Side-chain replacements in a nanobody against the molybdopterin synthase sulfur carrier subunit

Target, the molybdopterin synthase sulfur carrier subunit from Gammaproteobacteria: MKVKVVYLARLSEDIKKSEEYVDIKDGTKISGLYDFLGLGAYGYDIFAAQNAVHASFDSIIRDNDEIAFFPTITGG

Starting binder, a 122-residue nanobody: EVQLVESGGGLVQPGGSLTLSCAASGFIFSKSLMAWYRQAPGKKRELVAGITDDGYRFYMDSVKGRFTISRDNAKNSVYLQMNSLRAEDTAVYYCAADSWDPEDPDESSDYWGQGTLVTVSS

A model of the two together, with the target as the first chain:
């Protein structure tokens, strides 16, 4: 299935992309997409939004979804 | 000195509307992810909406379609338009920022405002 990935805030600058389309297996979770894209290499915590709604990494991605990744606000 | 100053809270009837504002100073606003959080009495603070430096907006599920976040980089301000308010929206609303310097990407900081109270009651 086809998914639009959007990279936001400093993540866009670190990965040197603003967006891309990827083909992934049906039933892939946001955590699986995160791992596929190697987003753990940047050393900060990342939020996800699924079609502009904040989403758990356990959420199942659907065909033609937009998944945005961005750094978390970790204030005290 | 960093400041985030919320305003626009108040008492409103269910179904009503309010606009919250947050004026920011003391950091590079145009490179900040801005967000609104809220905390009701006895509950955990929760994310309401966020807007990135590129203008991408995201929302918690229960407010999507009712609330709109926006920013004005010329005024160093972020806004939350709240429509179709419900009793469960009663909370203290906090402005928050994740600021970073693209010329020194290891320098990032989180900032929080003092909050503005929104009460939805008949």
């Amino acid at each position: 299935m086809k998914v639009k990935v959007v990279y936001l805030a400093r993540l866009s600058e670190d990965i040197k992309k603003s967006e891309e389309y990827v083909d992934i297996k049906d039933g892939t979770k946001i955590s699986g997409l995160y791992d596929f894209l190697g987003l753990g290499a940047y050393g900060y915590d990342i939020f996800a939004a699924q079609n502009a709604v904040h989403a758990s990494f356990d959420s199942i991605i659907r065909d033609n979804d937009e998944i945005a990744f961005f750094p978390t606000i970790t204030g005290g | 000195e960093v400041q985030l100053v919320e305003s626009g809270g108040g008492l409103v009837q269910p179904g009503g509307s309010l606009t919250l504002s947050c004026a920011a100073s003391g950091f590079i606003f145009s490179k900040s992810l801005m967000a609104w959080y809220r905390q009701a009495p006895g509950k955990k603070r929760e994310l309401v909406a966020g807007i990135t430096d590129d203008g991408y907006r995201f929302y918690m599920d229960s407010v999507k379609g009712r609330f709109t976040i926006s920013r004005d980089n010329a005024k160093n301000s972020v806004y939350l338009q709240m429509n179709s308010l419900r009793a469960e929206d009663t909370a203290v609303y906090y402005c928050a920022a994740d600021s970073w310097d693209p010329e020194d990407p290891d320098e990032s900081s989180d900032y929080w405002g003092q909050g503005t109270l929104v009460t939805v009651s008949s």

The site comprised a largely hydrophobic strand surface around target L8 and F70, a charged helix bearing R10, E13 and D14, the N51–H54 loop and the C-terminal tail around I73. The binder's CDR2 covered the strands and loop, while CDR3 met the helix and tail. Numbering is sequential along each chain rather than by an antibody scheme, and residues belong to the binder unless assigned to the target. All structures and effects on binding were computed, not measured.

1. With T52Y+D54F in place, the binder was predicted to perform far worse than the starting design. In CDR2, T52 had rested against target L8, and D54 had only grazed target L8 and A9. The variant could not be placed reliably on the target. Crowding by one or both new rings was a plausible cause.

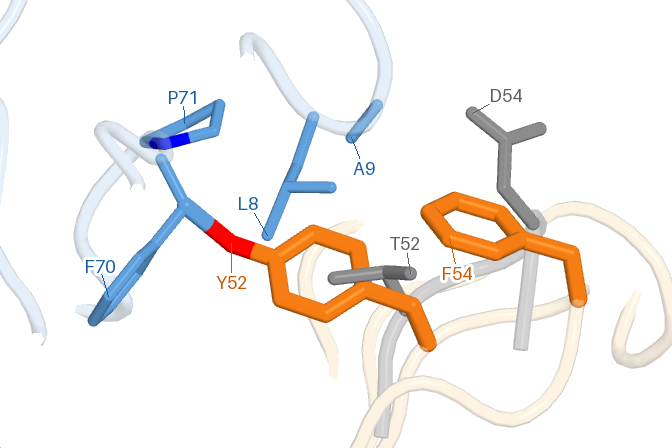
T52Y+D54F, with old side chains in gray, new ones in orange, and target L8, A9, F70 and P71 in blue. The close-ups each come from a single predicted structure, whose polar contacts are dashed; a bond that most other predictions lack is treated as absent in the text.

2. In silico, D106R greatly raised affinity over the starting design, and it was carried forward. D106 in CDR3 had lacked a steady partner, whereas arginine reached target D14. Elsewhere, K31 gained a salt bridge to target E13 and D98 packed against target R10, although D53 came near the like-charged target E13. A positive side chain probably suited the helix's acidic residues better.

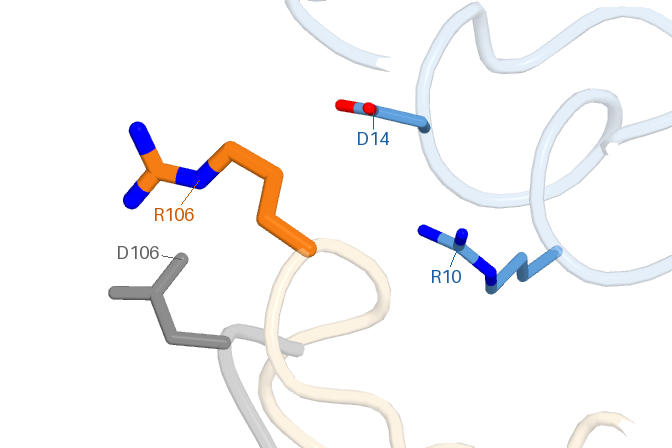
D106R with target R10 and D14.

3. Carrying T52W+D98W, the binder was severely impaired in predicted binding relative to the best design so far. T52 had contacted target L8, while D98 in CDR3 had touched target I73 and formed a salt bridge with target R10. No dependable pose emerged, so excess bulk and the missing charge remained only possible explanations.

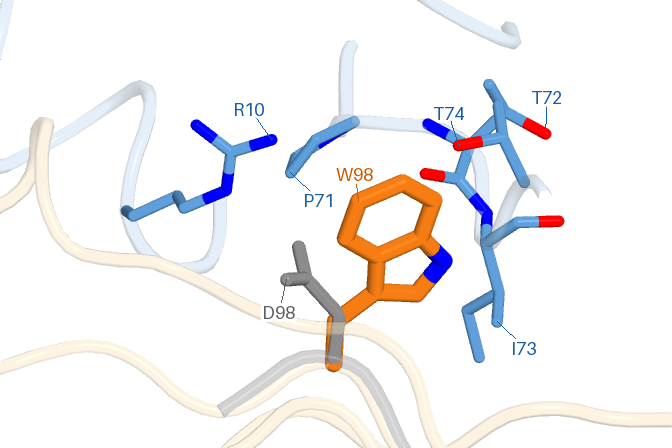
D98W laid onto the earlier design's pose, with target R10 and P71–T74.

4. The computed outcome for P105E, compared with the best design so far, was a loss. P105 in CDR3 had lain against target R10, E13 and D14, with a backbone hydrogen bond to that arginine. Glutamate kept no steady contact, and D98 stopped packing against target R10. Proline may have shaped the loop to fit the helix.

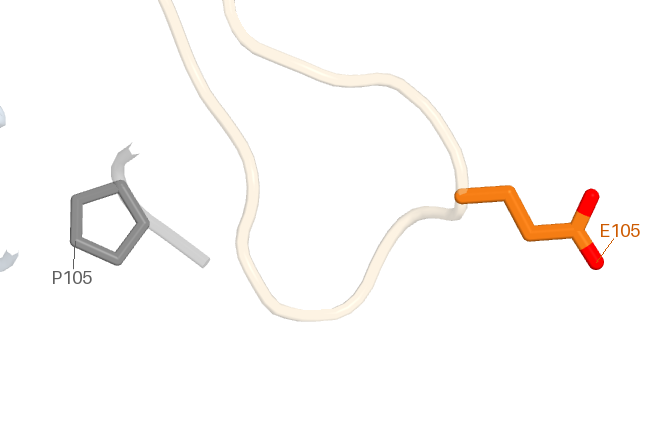
P105E, with the old binder laid onto the new pose.

5. The replacement P105D ranked below the best design so far in predicted binding. Aspartate likewise gave up the proline's contacts, and D98 lost both its packing and its salt bridge with target R10. New L33 contacts with target A9 and F70 did not compensate. Besides removing the ring, either acid may have been repelled by target E13 and D14.

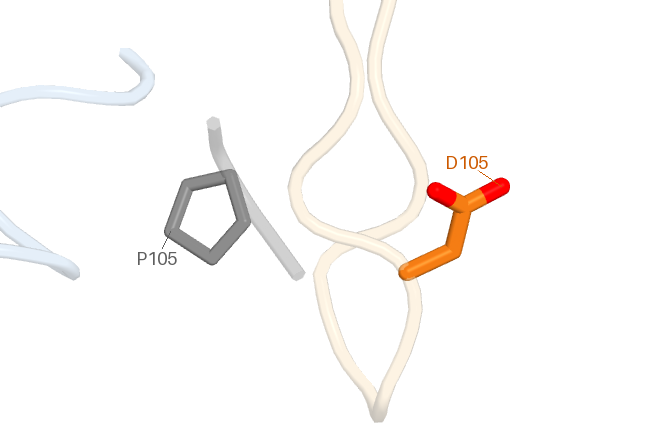
P105D, with the old binder superimposed on the new pose.

6. With T52A in place, the binder was predicted to outperform the best design so far, and the replacement joined D106R. Alanine retained the contact with target L8. F58 now reached that leucine too, and L33 regained target F70, while L47 lost target F47. The smaller side chain probably let its neighbours settle onto the hydrophobic strands.

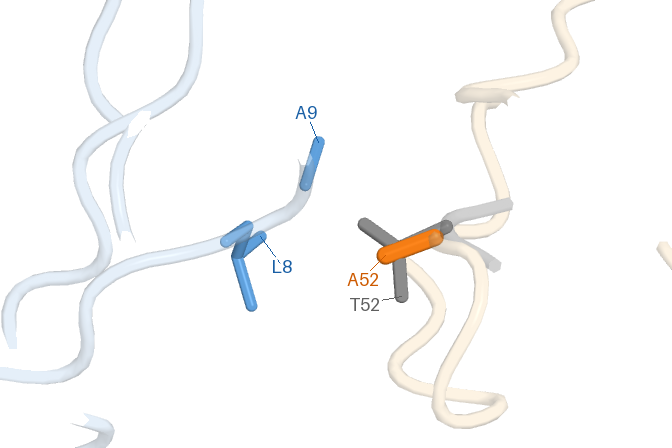
T52A with target L8 and A9.

7. In silico, S108A+D110H raised affinity further, and both CDR3 replacements were kept. A108 still lay against target R10, without the serine's hydrogen bond. H110 preserved the aspartate's hydrogen bonds to target T74, packed against it and added a bond to the target T72 backbone. L47 also gained contact with target F70, and D98 with target P71. Histidine may have fitted the tail better, but neither replacement was tested alone.

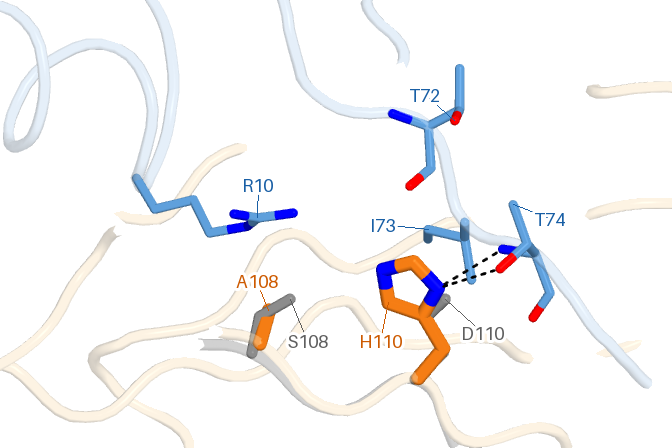
S108A+D110H with target R10, T72, I73 and T74.

8. Carrying A97L+H110L, the binder was modelled as binding far more weakly than the best design so far. Position 97 in CDR3 only brushed target I73 before and after. L110 stayed against target I73 but lost the hydrogen bonds to target T72 and T74, and framework R45 lost its bond to the target G75 backbone. The tail's exposed polar groups probably needed partners, although bulk at 97 could also have been responsible.

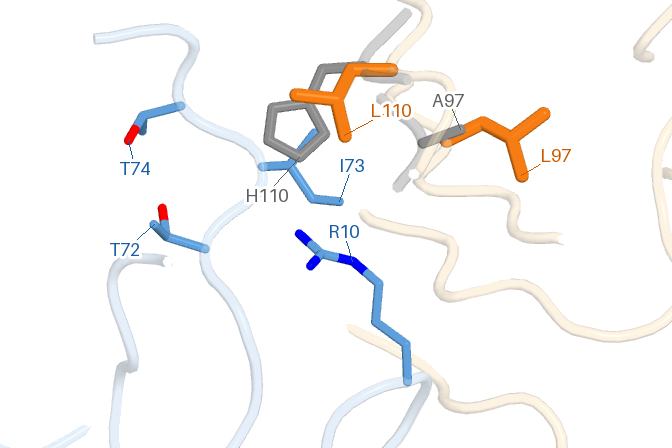
A97L+H110L with target R10, T72, I73 and T74.

9. The predicted outcome for A97Y, against the best design so far, was a large loss. Tyrosine, like alanine, scarcely reached target I73. L33 shifted from target P71 to target A9 and I73, while the K31 salt bridge and R45 hydrogen bond disappeared. A large residue at 97 apparently disturbed the interface indirectly.

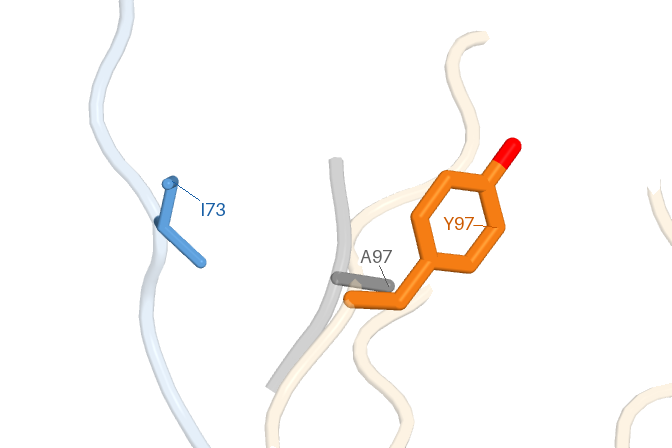
A97Y with target I73.

10. The replacement D98Y fell far behind the best design so far in computed binding. Tyrosine kept the packing against target R10, P71 and I73 but could not form the salt bridge. P105 also stopped packing against target R10, and R45 released the tail. Covering the same residues seemed a poor substitute for a compact, complementary charge.

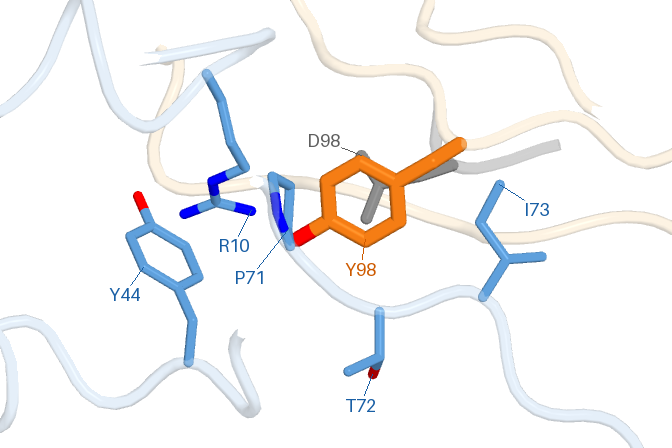
D98Y with target R10, Y44, P71, T72 and I73.

11. With L33Q in place, the binder was expected to underperform the best design so far by a wide margin. L33 in CDR1 had rested on target F70 and P71. Glutamine touched target A9 and F70 and hydrogen-bonded to the target P71 backbone, but R45 and H110 each lost a bond to the tail. The new bond probably did not repay placing an amide on a hydrophobic patch.

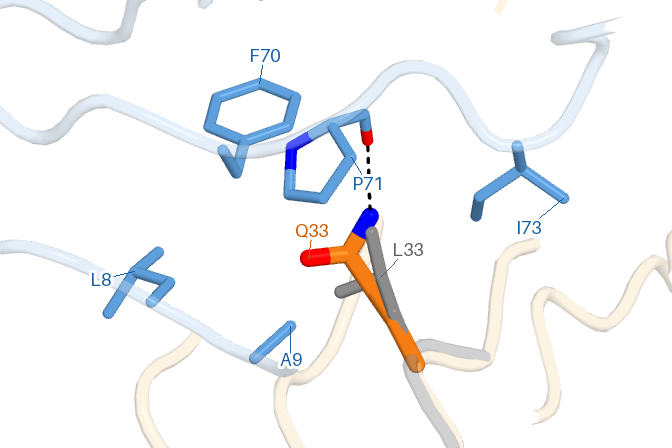
L33Q with target L8, A9, F70, P71 and I73.

12. In silico, Y56F+W100L sharply lowered affinity relative to the best design so far. F56 in CDR2 kept the tyrosine's packing on the strands but lacked its hydrogen bond to target E66. W100 in CDR3 had spanned target A9, R10 and E13, hydrogen-bonding to the last, whereas leucine reached only target R10. The K31 salt bridge also vanished. The cost could not be divided between the replacements.

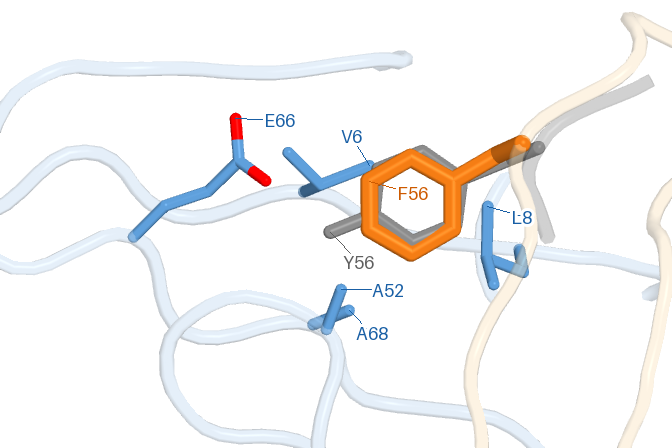
Y56F with target V6, L8, A52, E66 and A68.

13. Carrying A52V+Y59L, the binder was impaired in predicted binding relative to the best design so far. L59 in CDR2 preserved the backbone-to-backbone hydrogen bonds with target A52 and H54. Binder V52 touched target A9 as well as target L8, but F58 lost that leucine and K64 lost its bond to target N51. This fitted a preference for a small residue at binder position 52, without excluding an effect of Y59L.

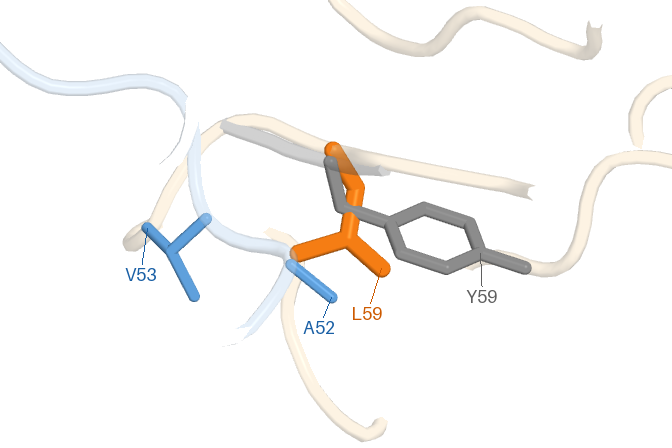
Y59L with target A52 and V53.

14. The modelled outcome for L33Q+A108D, beside the best design so far, was a large loss. Q33 again bonded to the target P71 backbone, but both it and L47 lost contact with target F70. D108 found no steady partner where alanine had touched target R10. L33Q alone had been very costly, so the aspartate's share was unclear.

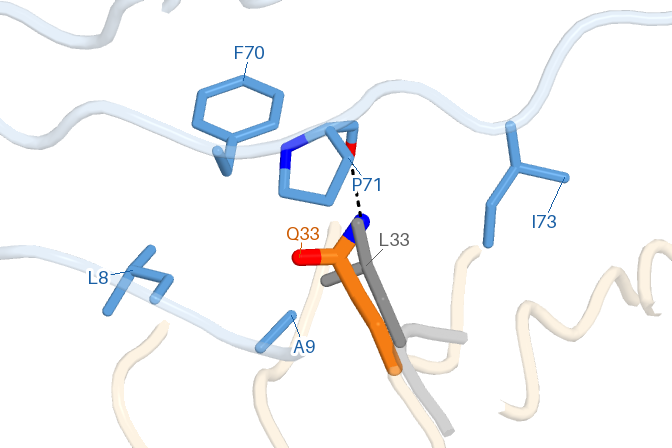
L33Q with target L8, A9, F70, P71 and I73.

15. The replacement R57A roughly matched the best design so far in predicted binding and was not adopted. Both side chains at this CDR2 position made only glancing contact with target A52, suggesting that the arginine contributed little.

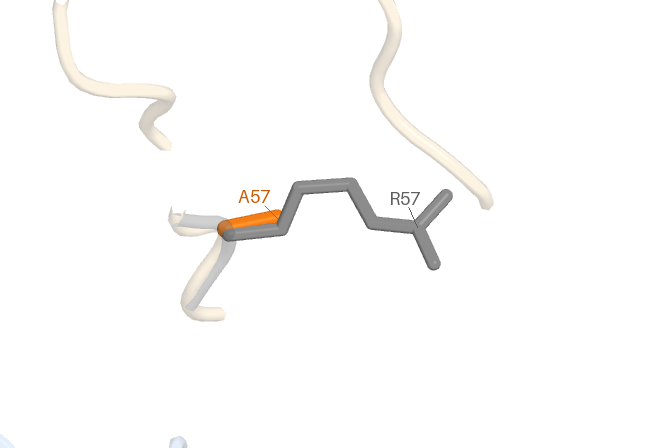
Close-up of R57A.

16. With D98L+H110D in place, the binder was predicted to underperform the best design so far. L98 stayed against target P71 and I73 but lost target R10, salt bridge included. The restored D110 hydrogen-bonded to the backbone of target T74 and G75, without the histidine's bond to target T72. Either change could have contributed.

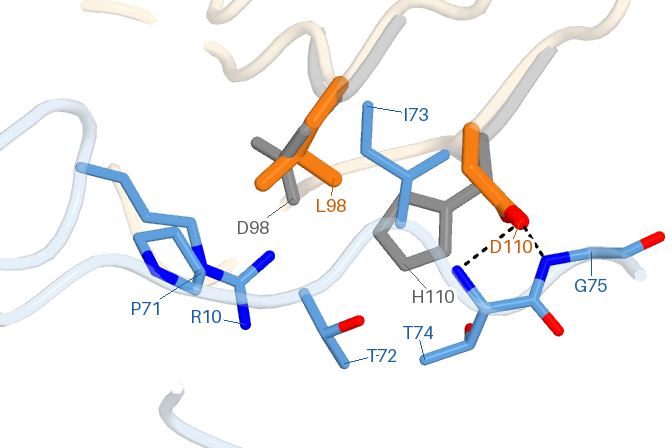
D98L+H110D with target R10 and P71–G75.

17. In silico, F58R left affinity far below that of the best design so far. F58 in CDR2 had nestled among target L8, A49, A52 and F70, and the variant yielded no trustworthy pose. A charged side chain was probably ill suited to that nonpolar surface.

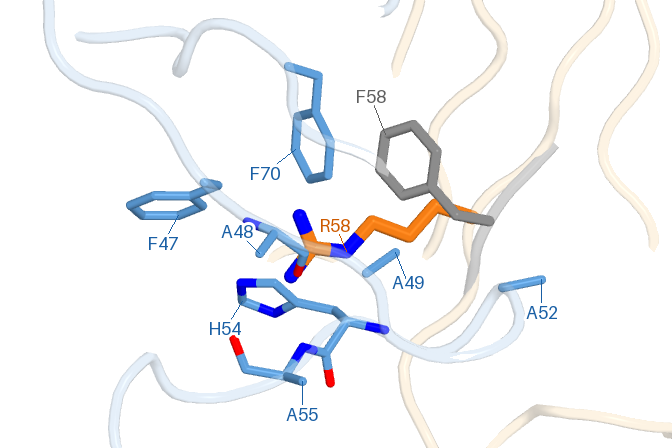
F58R laid onto the earlier design's pose, with target residues including A49, A52, H54 and F70.

18. Carrying A108D, the binder was expected to bind more weakly than the best design so far. Aspartate kept the alanine's contact with target R10 and added a salt bridge. However, P105 lost its backbone hydrogen bond to that arginine, and L33 and D98 both lost target P71. The new charge pair may have come at the expense of the surrounding fit.

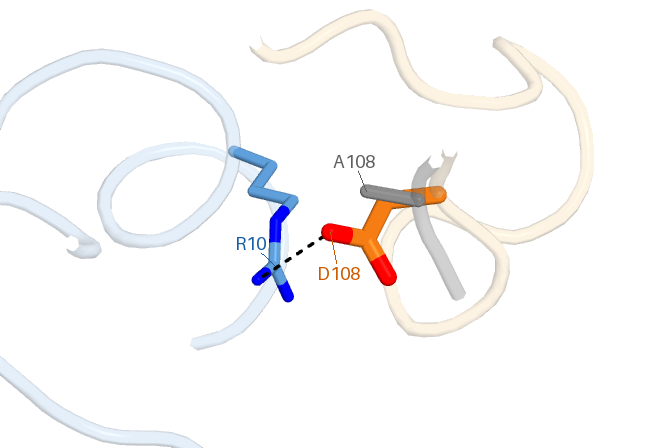
A108D with target R10.

The best design overall was variant 7, which carried T52A+D106R+S108A+D110H. It had a confidently modelled interface and was predicted to bind far better than the starting design.

Final sequence: EVQLVESGGGLVQPGGSLTLSCAASGFIFSKSLMAWYRQAPGKKRELVAGIADDGYRFYMDSVKGRFTISRDNAKNSVYLQMNSLRAEDTAVYYCAADSWDPEDPREASHYWGQGTLVTVSS

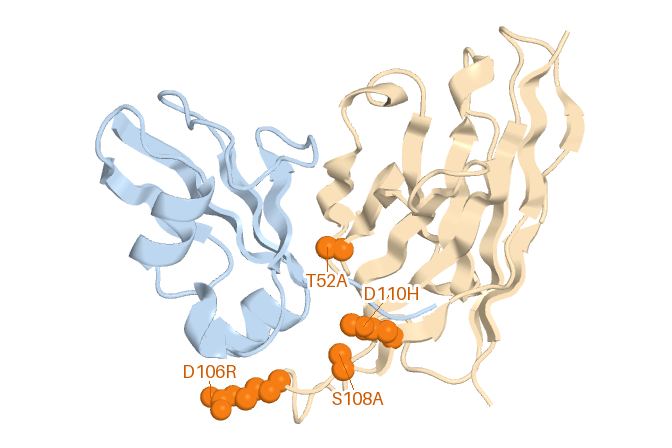
The final complex, with the target in pale blue, the binder in pale orange and the side chains that differ from the start as orange spheres.

On the target's strands, the predictions favored hydrophobic L33 and F58 beside a small alanine at binder position 52. Along the helix, they favored proline at 105 and matched charges, with D98 facing target R10 and R106 forming a salt bridge with target D14. The tail was held by W112, R45 and a hydrogen-bonding side chain at 110, where histidine did best in combination with A108. Y56 and W100 each supplied aromatic packing and a hydrogen bond, though they were tested only together, and Y59 held the target loop through its backbone. The predictions argued against bulk at binder positions 52, 97 and 98, acids at 105 and 108, and polar replacements at 33 and 58, even where a new hydrogen bond or salt bridge appeared.